The antibody Fv covered a patch of a bacterial cytochrome P460 domain-containing protein made of two short helical stretches, their neighboring loops and part of a strand. All structures and binding outcomes described here were computed, not measured.

Target sequence: MMRGSRLLTLLGGTLLALSTLPLRPTPAADPVPYPKGYRQWTHIKSMVIQPGHPLFEAFGGIHHIYANPKALTAYQKGAPFPDGSVIVFDLLEAKAEDGALVEGARKVVGVMVKDRRRYASTGGWGFEGFKGDTQERVVQDMNQCFGCHMSAKDTDYVFSRYRP

Starting antibody: VH: EVQLQQSGAELVKPGSSVKISCKTSGDTYTDYSINWVKQSHGKSLEWIGNIYPGKGITRYNQKFKGKATLTVDKSSSTAYIQLNSLTSEDSAVYYCARSKVGIFFGFNGPFDYWGQGTTLTVSS VL: DIVMTQSPASLSASVGDTVTITCRASEFIYGFITWYQQKQGGSPQLLVYAGSFHSDAVPSRFSGSGSGTQFSLKINRLQPEDFGTYYCQHTLSRPLAFGGGTKLEIK

Predicted starting complex, target first:
Amino acid sequence: MMRGSRLLTLLGGTLLALSTLPLRPTPAADPVPYPKGYRQWTHIKSMVIQPGHPLFEAFGGIHHIYANPKALTAYQKGAPFPDGSVIVFDLLEAKAEDGALVEGARKVVGVMVKDRRRYASTGGWGFEGFKGDTQERVVQDMNQCFGCHMSAKDTDYVFSRYRP
Amino acid sequence: EVQLQQSGAELVKPGSSVKISCKTSGDTYTDYSINWVKQSHGKSLEWIGNIYPGKGITRYNQKFKGKATLTVDKSSSTAYIQLNSLTSEDSAVYYCARSKVGIFFGFNGPFDYWGQGTTLTVSS
Amino acid sequence: DIVMTQSPASLSASVGDTVTITCRASEFIYGFITWYQQKQGGSPQLLVYAGSFHSDAVPSRFSGSGSGTQFSLKINRLQPEDFGTYYCQHTLSRPLAFGGGTKLEIK
């Protein structure tokens, strides 16, 4: 379907409307899936955010960026990310131990998924976060995520860079 | 519909304390922070601090530490600000405003609903 | 602390005009900027958040723009109900801070 598009088979030259299609809801925000197996994807970079950083309260700790194969290709070429690109922000506590910073408990698994049609209002990116190891979703409004990422428009709304 | 209803105007003497209430109705209380804002005559809005009712976590603007104490009664969906050792500089309109919990507690969404304001007058 | 510098402090305009109010952050705030309208005798009300997204029922003649440190609120085809005071705010880090306000008056 084009559901109900068979009306042209109607004869007699007058108005015949036989289309009673069940309308599917427009998926305004299809759930961004949990990125199963992301720990086996390509590691792009790490960063430690410490007290004093403006983002410390939200993203303090040690985070790792992972990219699926499609996203990796875009990172390598410096090109826009194709649909199906997935970027993971794996955030953990940072614990000081004897002159080292070691990983503590997982705080959130942040996910960006490129789909230009589905996520047109947020730059073609869907945003989600999964609390700790629970897969409980924590993003209530993708617009807030995009408000930050909008400042990276020139790099397709992605802050991180690939270092070969 | 979400509404924030504040307690009424207060006229108090210097050196006293006051407690202003902000009752939330119409939505889930625990998914939001309650922010307190001071508006002095002829001045911009000043953020005092916020409280997360679900966990009772408070954050303060350093300027208002010692002046303001934020609390919540979850059973009544009511947030409170207590202002101590009042002076004429504390005379202002005080607002409560809510925001959605963001990705984490570090920053929140916009203040989407505001109380009607509580006028505090401190005079001798 | 991040300081929000808002200009102009006051502005006179006629119904039908287009006006622009600006806000500069003392540090990079990405798109964590919010705009409020406060009418005489009322509470602030949300207009625009996360740089450019509208609150419910906000007319399309309001538009937010900018990122980083420079931000604007544009009001096209001013209506009588648009007169009042406008505030910008950042929500990046503590303390949250507002701009000094722009009083928009009818000419």
């Amino acid at each position: 379907m084009m559901r109900g598009s068979r009306l042209l088979t109607l004869l007699g030259g007058t108005l015949l409307a036989l289309s009673t299609l069940p309308l599917r809801p427009t998926p305004a925000a299809d759930p961004v899936p949990y990125p199963k197996g992301y720990r086996q994807w390509t590691h792009i970079k790490s960063m430690v955010i410490q007290p004093g950083h403006p983002l410390f309260e939200a993203f303090g700790g040690i985070h790792h960026i992972y990219a699926n194969p499609k996203a990796l290709t875009a990172y390598q070429k410096g090109a826009p990310f194709p649909d199906g690109s997935v970027i993971v922000f794996d955030l953990l506590e940072a614990k000081a131990e004897d002159g080292a910073l070691v990983e503590g408990a997982r705080k959130v698994v942040g996910v960006m998924v490129k789909d230009r049609r589905r996520y047109a209002s947020t730059g073609g990116w869907g945003f989600e976060g999964f609390k700790g190891d629970t897969q409980e979703r924590v993003v209530q409004d993708m617009n807030q995520c995009f408000g930050c990422h909008m400042s990276a428009k020139d790099t397709d709304y992605v802050f991180s860079r690939y270092r070969p | 519909e979400v509404q924030l209803q504040q307690s009424g105007a207060e006229l108090v003497k210097p050196g006293s304390s006051v407690k202003i209430s902000c009752k939330t109705s119409g939505d889930t209380y625990t998914d939001y922070s309650i922010n307190w804002v001071k508006q002095s005559h002829g001045k911009s809005l000043e953020w005092i601090g916020n409280i997360y009712p679900g966990k009772g976590i408070t954050r303060y603007n350093q300027k208002f530490k010692g002046k303001a104490t934020l609390t919540v009664d979850k059973s009544s969906s009511t947030a409170y600000i207590q202002l101590n050792s009042l002076t004429s500089e504390d005379s202002a309109v005080y607002y409560c405003a809510r925001s959605k919990v963001g990705i984490f507690f570090g920053f929140n969404g916009p203040f989407d609903y505001w109380g009607q304001g509580t006028t505090l007058t401190v005079s001798s | 602390d991040i300081v929000m510098t808002q200009s102009p402090a006051s502005l006179s305009a006629s119904v039908g005009d287009t006006v622009t109010i600006t806000c500069r952050a003392s540090e990079f705030i990405y798109g964590f900027i919010t705009w409020y309208q406060q009418k005489q005798g009322g509470s602030p009300q949300l207009l625009v958040y996360a740089g450019s997204f509208h609150s419910d029922a906000v007319p399309s003649r309001f538009s937010g723009s900018g990122s980083g440190t420079q931000f604007s609120l544009k009001i096209n085809r001013l209506q009588p109900e648009d007169f009042g005071t406008y505030y910008c705010q950042h929500t990046l880090s503590r303390p949250l801070a507002f701009g000094g306000g722009t009083k928009l008056e009818i000419k």

Numbering is sequential along each chain, and antibody residues are marked VH or VL. Initially, VH Arg59 and VL Arg94 formed salt bridges with target Glu57, while CDR-H3 phenylalanines lay against target Ala58, Phe59 and Val108. VL followed the helical stretch from target Asn143 to Ser151, where VL Gly31 and target Gly147 shared a backbone hydrogen bond.

## Candidate 1

VH Ile103→Val with VH Gly109→Glu was predicted to diminish binding relative to the starting antibody. The valine settled against target Val138 and Val139, which isoleucine had only grazed, and the glutamate hydrogen-bonded to target Gln144. These closer contacts did not explain the loss, though the loop may have needed glycine's flexibility.

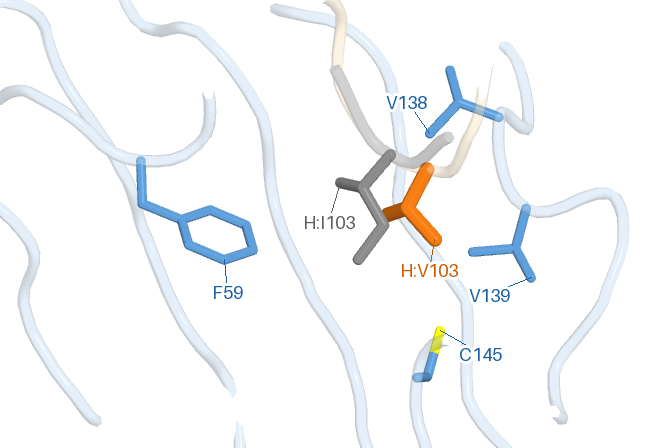
VH Ile103→Val, with the old side chain gray, the new one orange, and target Phe59, Val138, Val139 and Cys145 blue. Here and below, any dashes link polar atoms that lie close in one sampled model; the discussion ignores those that don't recur across predictions.

## Candidate 2

VH Lys100→His with VL Ala50→His was expected to reduce affinity sharply. The lysine had brushed target Gln140, and the alanine had sat close to target Asn143, Gln144, Gly147 and Met150. No reliable complex emerged, so crowding of that helix by the larger ring was only a possibility.

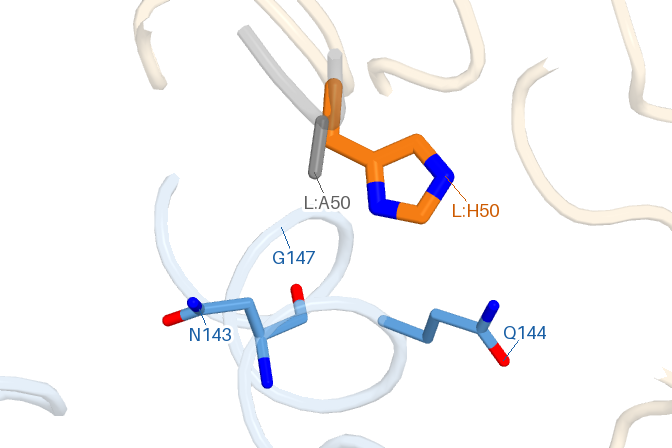
VL Ala50→His beside target Asn143, Gln144 and Gly147.

## Candidate 3

Combining VH Gly102→Leu and VH Phe104→Tyr left predicted binding about the same. Leucine just reached target Val138 and Val139, while the aromatic ring exchanged target Ala58 and Val108 for Lys131. Neither change was kept.

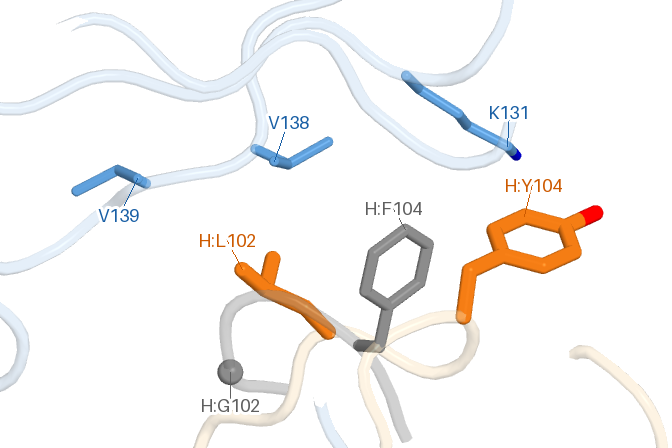
VH Gly102→Leu and Phe104→Tyr near target Lys131, Val138 and Val139, with the old binder overlaid on the new pose.

## Candidate 4

VH Lys100→Arg with VH Ile103→Asp was expected to leave affinity essentially unchanged. Arginine, like lysine, only skimmed target Gln140, and aspartate gave up isoleucine's faint contacts. Perhaps in compensation, VH Phe104 gained target Lys131 and Val138, and VH Phe105 gained target Val108. The starting antibody remained the current lead.

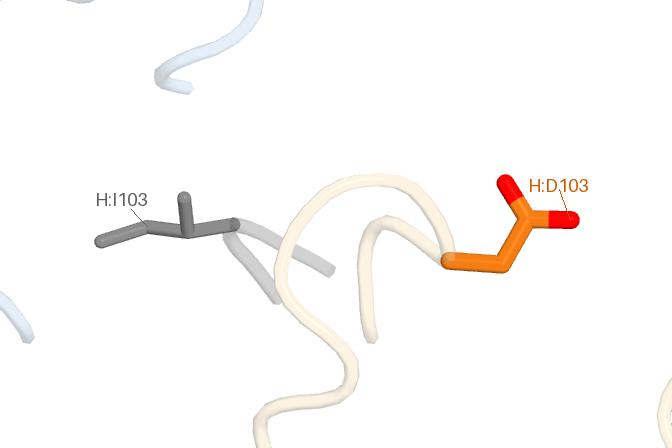
VH Ile103→Asp, with the old binder overlaid on the new pose and no target residue near enough to draw.

## Candidate 5

VH Gly102→Met with VL Ser93→Thr was predicted to boost binding, and this became the current lead. Where glycine had made no lasting contact, methionine lay against target Val139, Gln140 and Cys145, a partly nonpolar surface suited to its flexible chain. Threonine, with its extra methyl, firmed up a marginal contact with target Pro54. Either could have supplied the gain. VH Phe104 and Phe105 also added contacts, but the same ones had brought candidate 4 no net benefit.

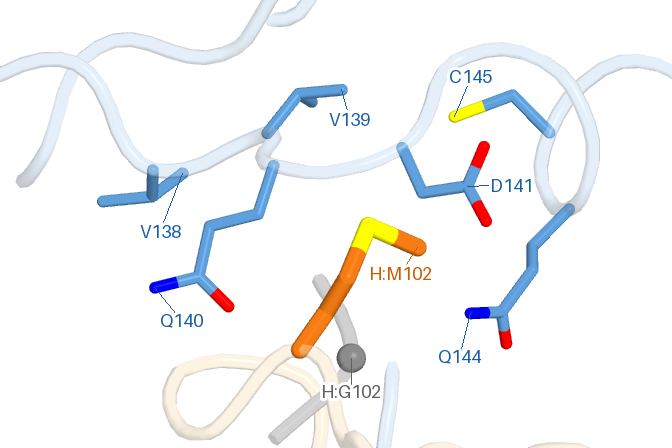
VH Gly102→Met among target Val138, Val139, Gln140, Asp141, Gln144 and Cys145.

## Candidate 6

With VH Phe104→Asn and VL Tyr30→Val, the antibody was expected to be a much weaker binder than the current lead. The phenylalanine had rested on target Val108, Lys131 and Val138, whereas asparagine made only glancing contacts. Valine kept target Cys148 but lost Ser151 and Phe159, and the VL Gly31 backbone bond disappeared. New VH contacts with target Gln140 apparently could not make up for removing both rings.

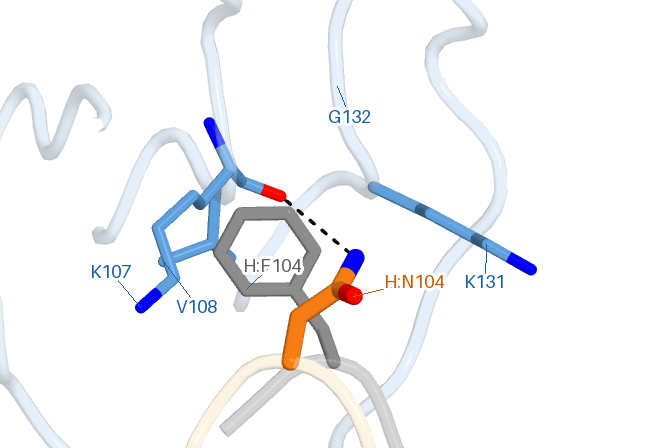
VH Phe104→Asn near target Lys107, Val108, Lys131 and Gly132, with the old binder overlaid on the new pose.

## Candidate 7

VL Tyr30→Arg with VL Phe53→Tyr was predicted to diminish binding greatly. Arginine retained target Cys148 and Phe159 but traded Ser151 for Leu55, and the new tyrosine lost target Phe146. VL Phe28 also left target Ser151 and the VL Gly31 backbone bond broke, suggesting that CDR-L1 had been unseated.

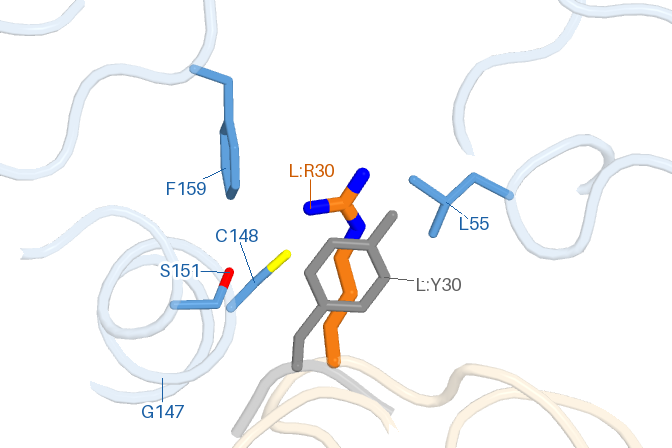
VL Tyr30→Arg with target Leu55, Gly147, Cys148, Ser151 and Phe159.

## Candidate 8

VH Phe105→Gly and VL Phe32→Asn together were expected to enhance affinity, and both entered the current lead. Glycine abandoned the ring's contacts with target Phe59, Val108, Val138 and Val139. Asparagine only brushed target Gly147, where phenylalanine had pressed on Cys148. Meanwhile, VH Met102 gained target Gln144 and VH Phe104 gained target Lys107. With so much packing lost, the contacts did not readily explain the result, although removing bulk may have relieved strain.

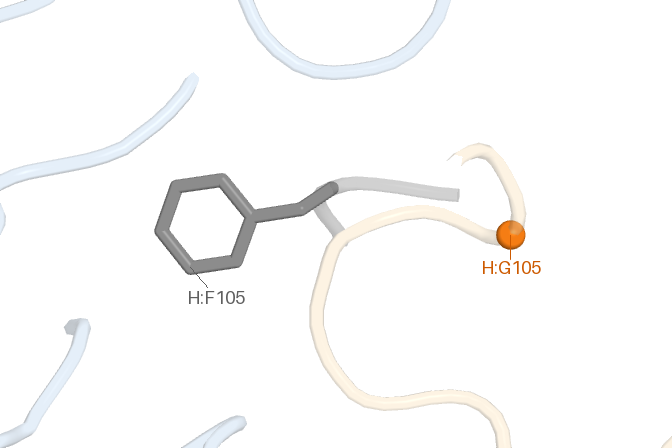
VH Phe105→Gly, with the old binder overlaid on the new pose and no target residue within drawing range.

## Candidate 9

VH Phe107→Leu with VL Gly31→Thr was expected to give a far weaker binder. Leucine sat against target Ala58 and Phe59, more closely engaged than the ring had been. Threonine hydrogen-bonded to the backbone of target Gly147 and Cys148, replacing glycine's backbone-to-backbone bond, but VL Phe28 and Tyr30 both lost target Ser151. A side chain here may have pushed its neighbors off the helix.

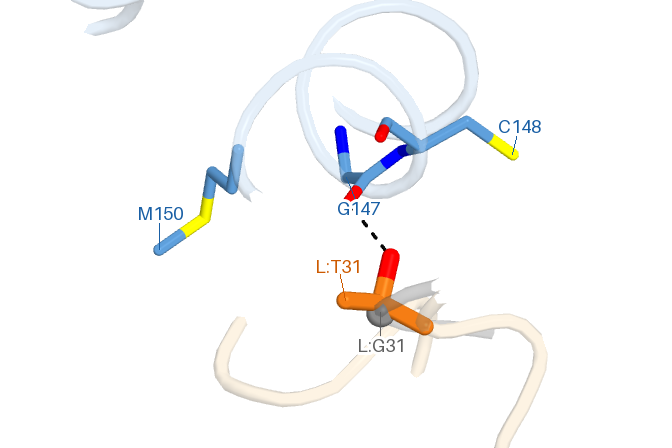
VL Gly31→Thr beside target Gly147, Cys148 and Met150.

## Candidate 10

VH Lys100→Ile with VH Phe107→Ile was predicted to boost binding, and both were carried into the current lead. Marginal contacts became firm ones, with VH Ile100 against target Gln140 and VH Ile107 against target Ala58 and Phe59. Compact, branched side chains probably fitted these surfaces better, though neither change was tested alone. Leucine had reached the same alanine and phenylalanine in candidate 9, casting further suspicion on the threonine there.

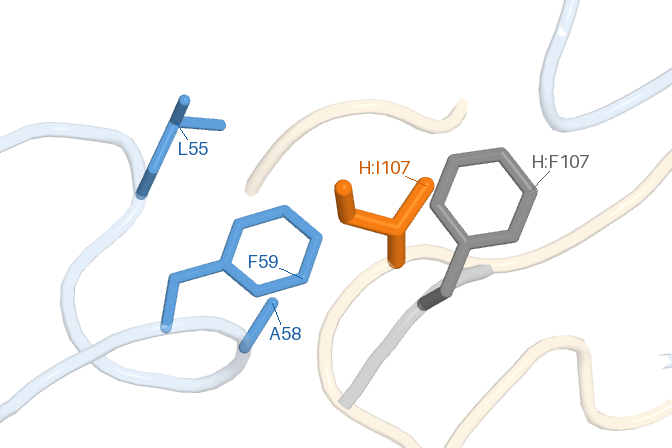
VH Phe107→Ile near target Leu55, Ala58 and Phe59, with the old binder overlaid on the new pose.

## Candidate 11

VH Thr30→Lys with VL Gly31→Lys was expected to reduce affinity severely. The VH lysine gained a salt bridge to target Glu136. The VL lysine lay across target Gly147 and Met150 but lacked glycine's backbone bond, and VL Phe53 lost target Ser121. Close backbone pairing plausibly mattered more than an added ion pair.

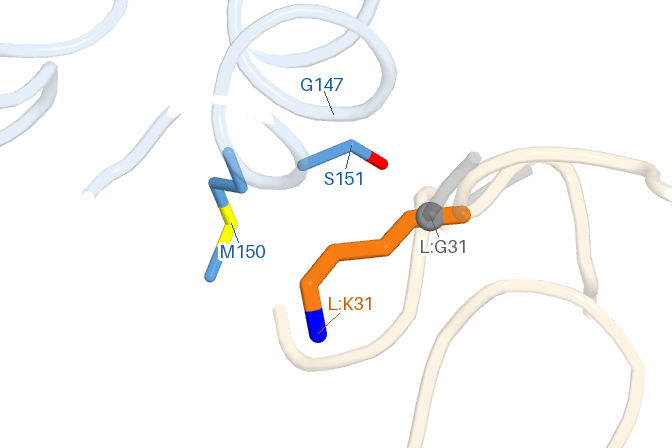
VL Gly31→Lys beside target Gly147, Met150 and Ser151.

## Candidate 12

VL Ala50→Leu with VL Phe53→Leu was predicted to diminish binding drastically. The phenylalanine had covered target Ser121, Asn143 and Phe146, but the altered antibody could not be placed reliably. As in candidate 2, VL Ala50 had been enlarged, hinting at little room against the helix.

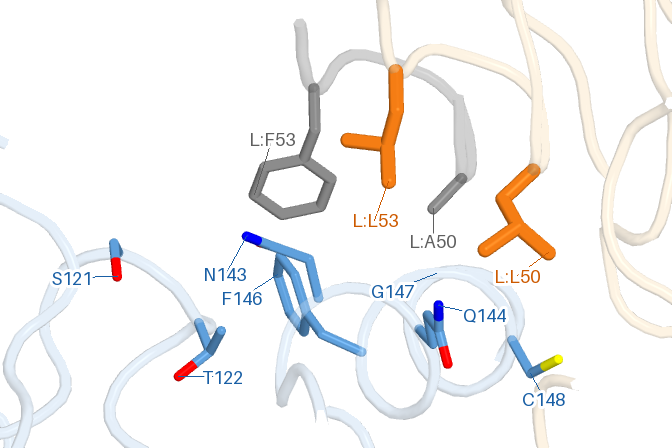
VL Ala50→Leu and Phe53→Leu near target Ser121, Asn143, Gln144, Phe146 and Gly147.

## Candidate 13

The antibody carrying VH Asp31→Asn and VH Val101→Phe was expected to be a weaker binder. Both positions kept their backbone hydrogen bonds with target Gln140. However, the pose shifted, perhaps to accommodate the ring, and VL Tyr49 came away from target Gln144 while VH gained contacts with target Gln140 and Gln144.

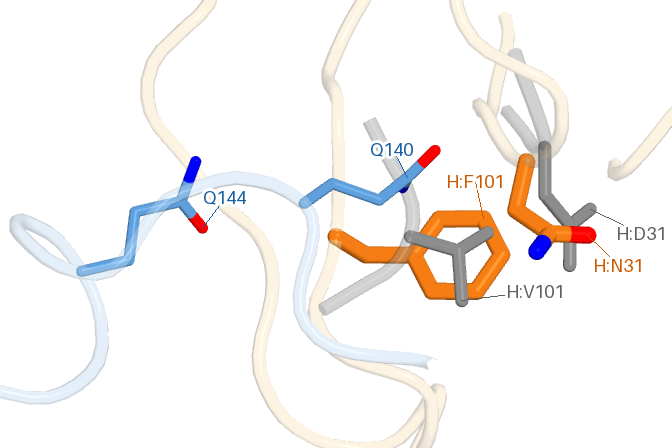
VH Asp31→Asn and Val101→Phe with target Gln140 and Gln144.

## Candidate 14

VL Phe28→Tyr with VL Gly51→Glu was expected to reduce affinity. Tyrosine preserved the contact with target Ser151, while glutamate pressed on target Met150, which glycine had scarcely reached. A charge beside that nonpolar side chain may have been costly. VL Tyr30 also lost target Ser151, and VL Phe53 lost target Ser121.

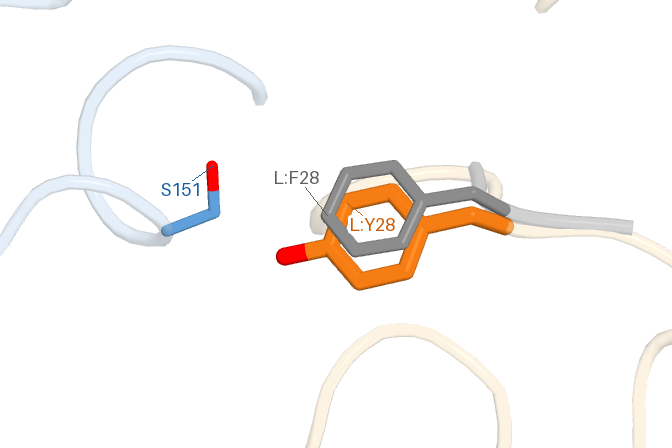
VL Phe28→Tyr beside target Ser151.

## Candidate 15

VL Asn32→His with VL Asp56→Leu was predicted to diminish binding steeply. VL position 56 had no lasting target contact in either form, and histidine, like asparagine, touched the helix only lightly. Nearby, VL Tyr30 gained a backbone bond to target Cys148 but lost Ser151 and Phe159, and the VL Gly31 bond vanished. Rearrangement of CDR-L1 seemed the likelier cause.

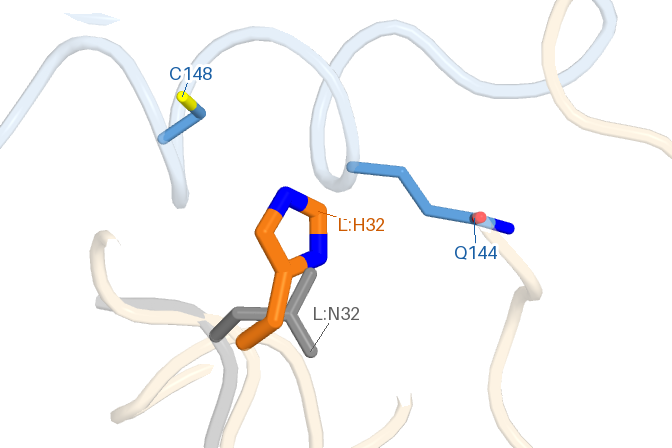
VL Asn32→His near target Gln144 and Cys148.

## Candidate 16

VH Tyr113→Leu with VL Tyr30→Thr was expected to make a much weaker binder. Neither residue at VH position 113 engaged the target, though an indirect effect remained possible. Threonine held target Cys148 and Ser151 but lost Leu55 and Phe159, apparently too short to span that hydrophobic surface.

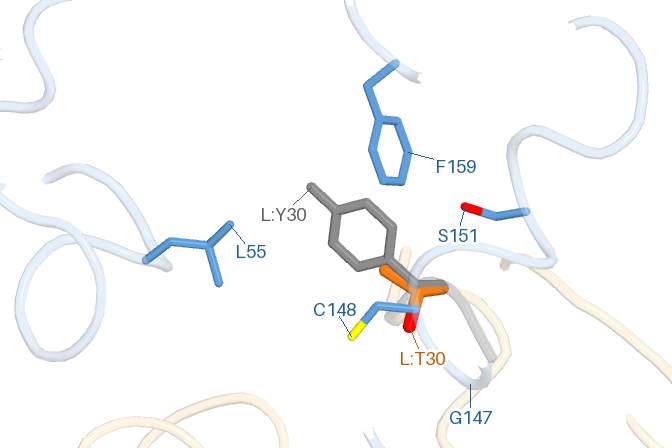
VL Tyr30→Thr with target Leu55, Gly147, Cys148, Ser151 and Phe159.

## What the predictions favored

Candidate 10 was the best overall and was expected to be a far stronger binder than the starting antibody. It carried VH Lys100→Ile, Gly102→Met, Phe105→Gly and Phe107→Ile, with VL Phe32→Asn and Ser93→Thr.

Final antibody: VH: EVQLQQSGAELVKPGSSVKISCKTSGDTYTDYSINWVKQSHGKSLEWIGNIYPGKGITRYNQKFKGKATLTVDKSSSTAYIQLNSLTSEDSAVYYCARSIVMIFGGINGPFDYWGQGTTLTVSS VL: DIVMTQSPASLSASVGDTVTITCRASEFIYGNITWYQQKQGGSPQLLVYAGSFHSDAVPSRFSGSGSGTQFSLKINRLQPEDFGTYYCQHTLTRPLAFGGGTKLEIK

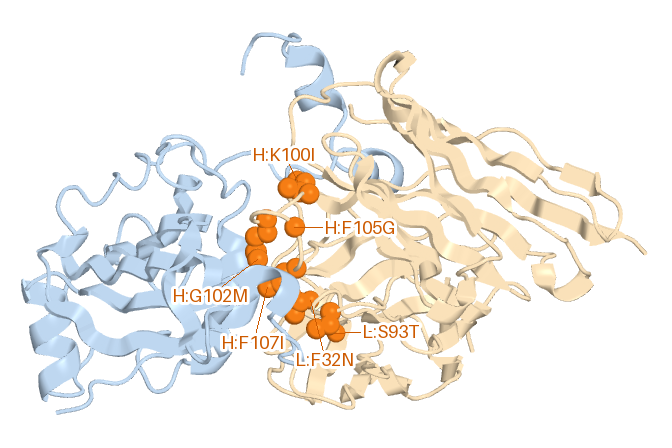
The final complex, with the target pale blue, the antibody pale orange and the changed side chains as orange spheres.

Because changes came in pairs, preferences at single positions remained inferences. Along the target's Asn143 to Ser151 stretch, the predictions favored small residues at close approaches and aromatics around them. VL Gly31 paired with the backbone of target Gly147, VL Ala50 sat near the helix, VL Tyr30 spanned target Leu55, Cys148 and Phe159, and VL Phe28, Tyr49 and Phe53 extended the cover.

In CDR-H3, they favored aliphatic side chains: VH Ile100 on target Gln140, VH Met102 on target Gln144 and Cys145, and VH Ile107 on target Ala58 and Phe59. VH Phe104 kept a ring on target Lys107 and Val108, whereas the rings at VH 105 and VL 32 were dispensable together. VL Thr93 met target Pro54, and the salt bridges from VH Arg59 and VL Arg94 to target Glu57 persisted, though neither arginine was varied.

The predictions disfavored enlarging VL Gly31 or Ala50, replacing VL Tyr30, or adding contacts elsewhere at the cost of CDR-L1's close fit against the helix.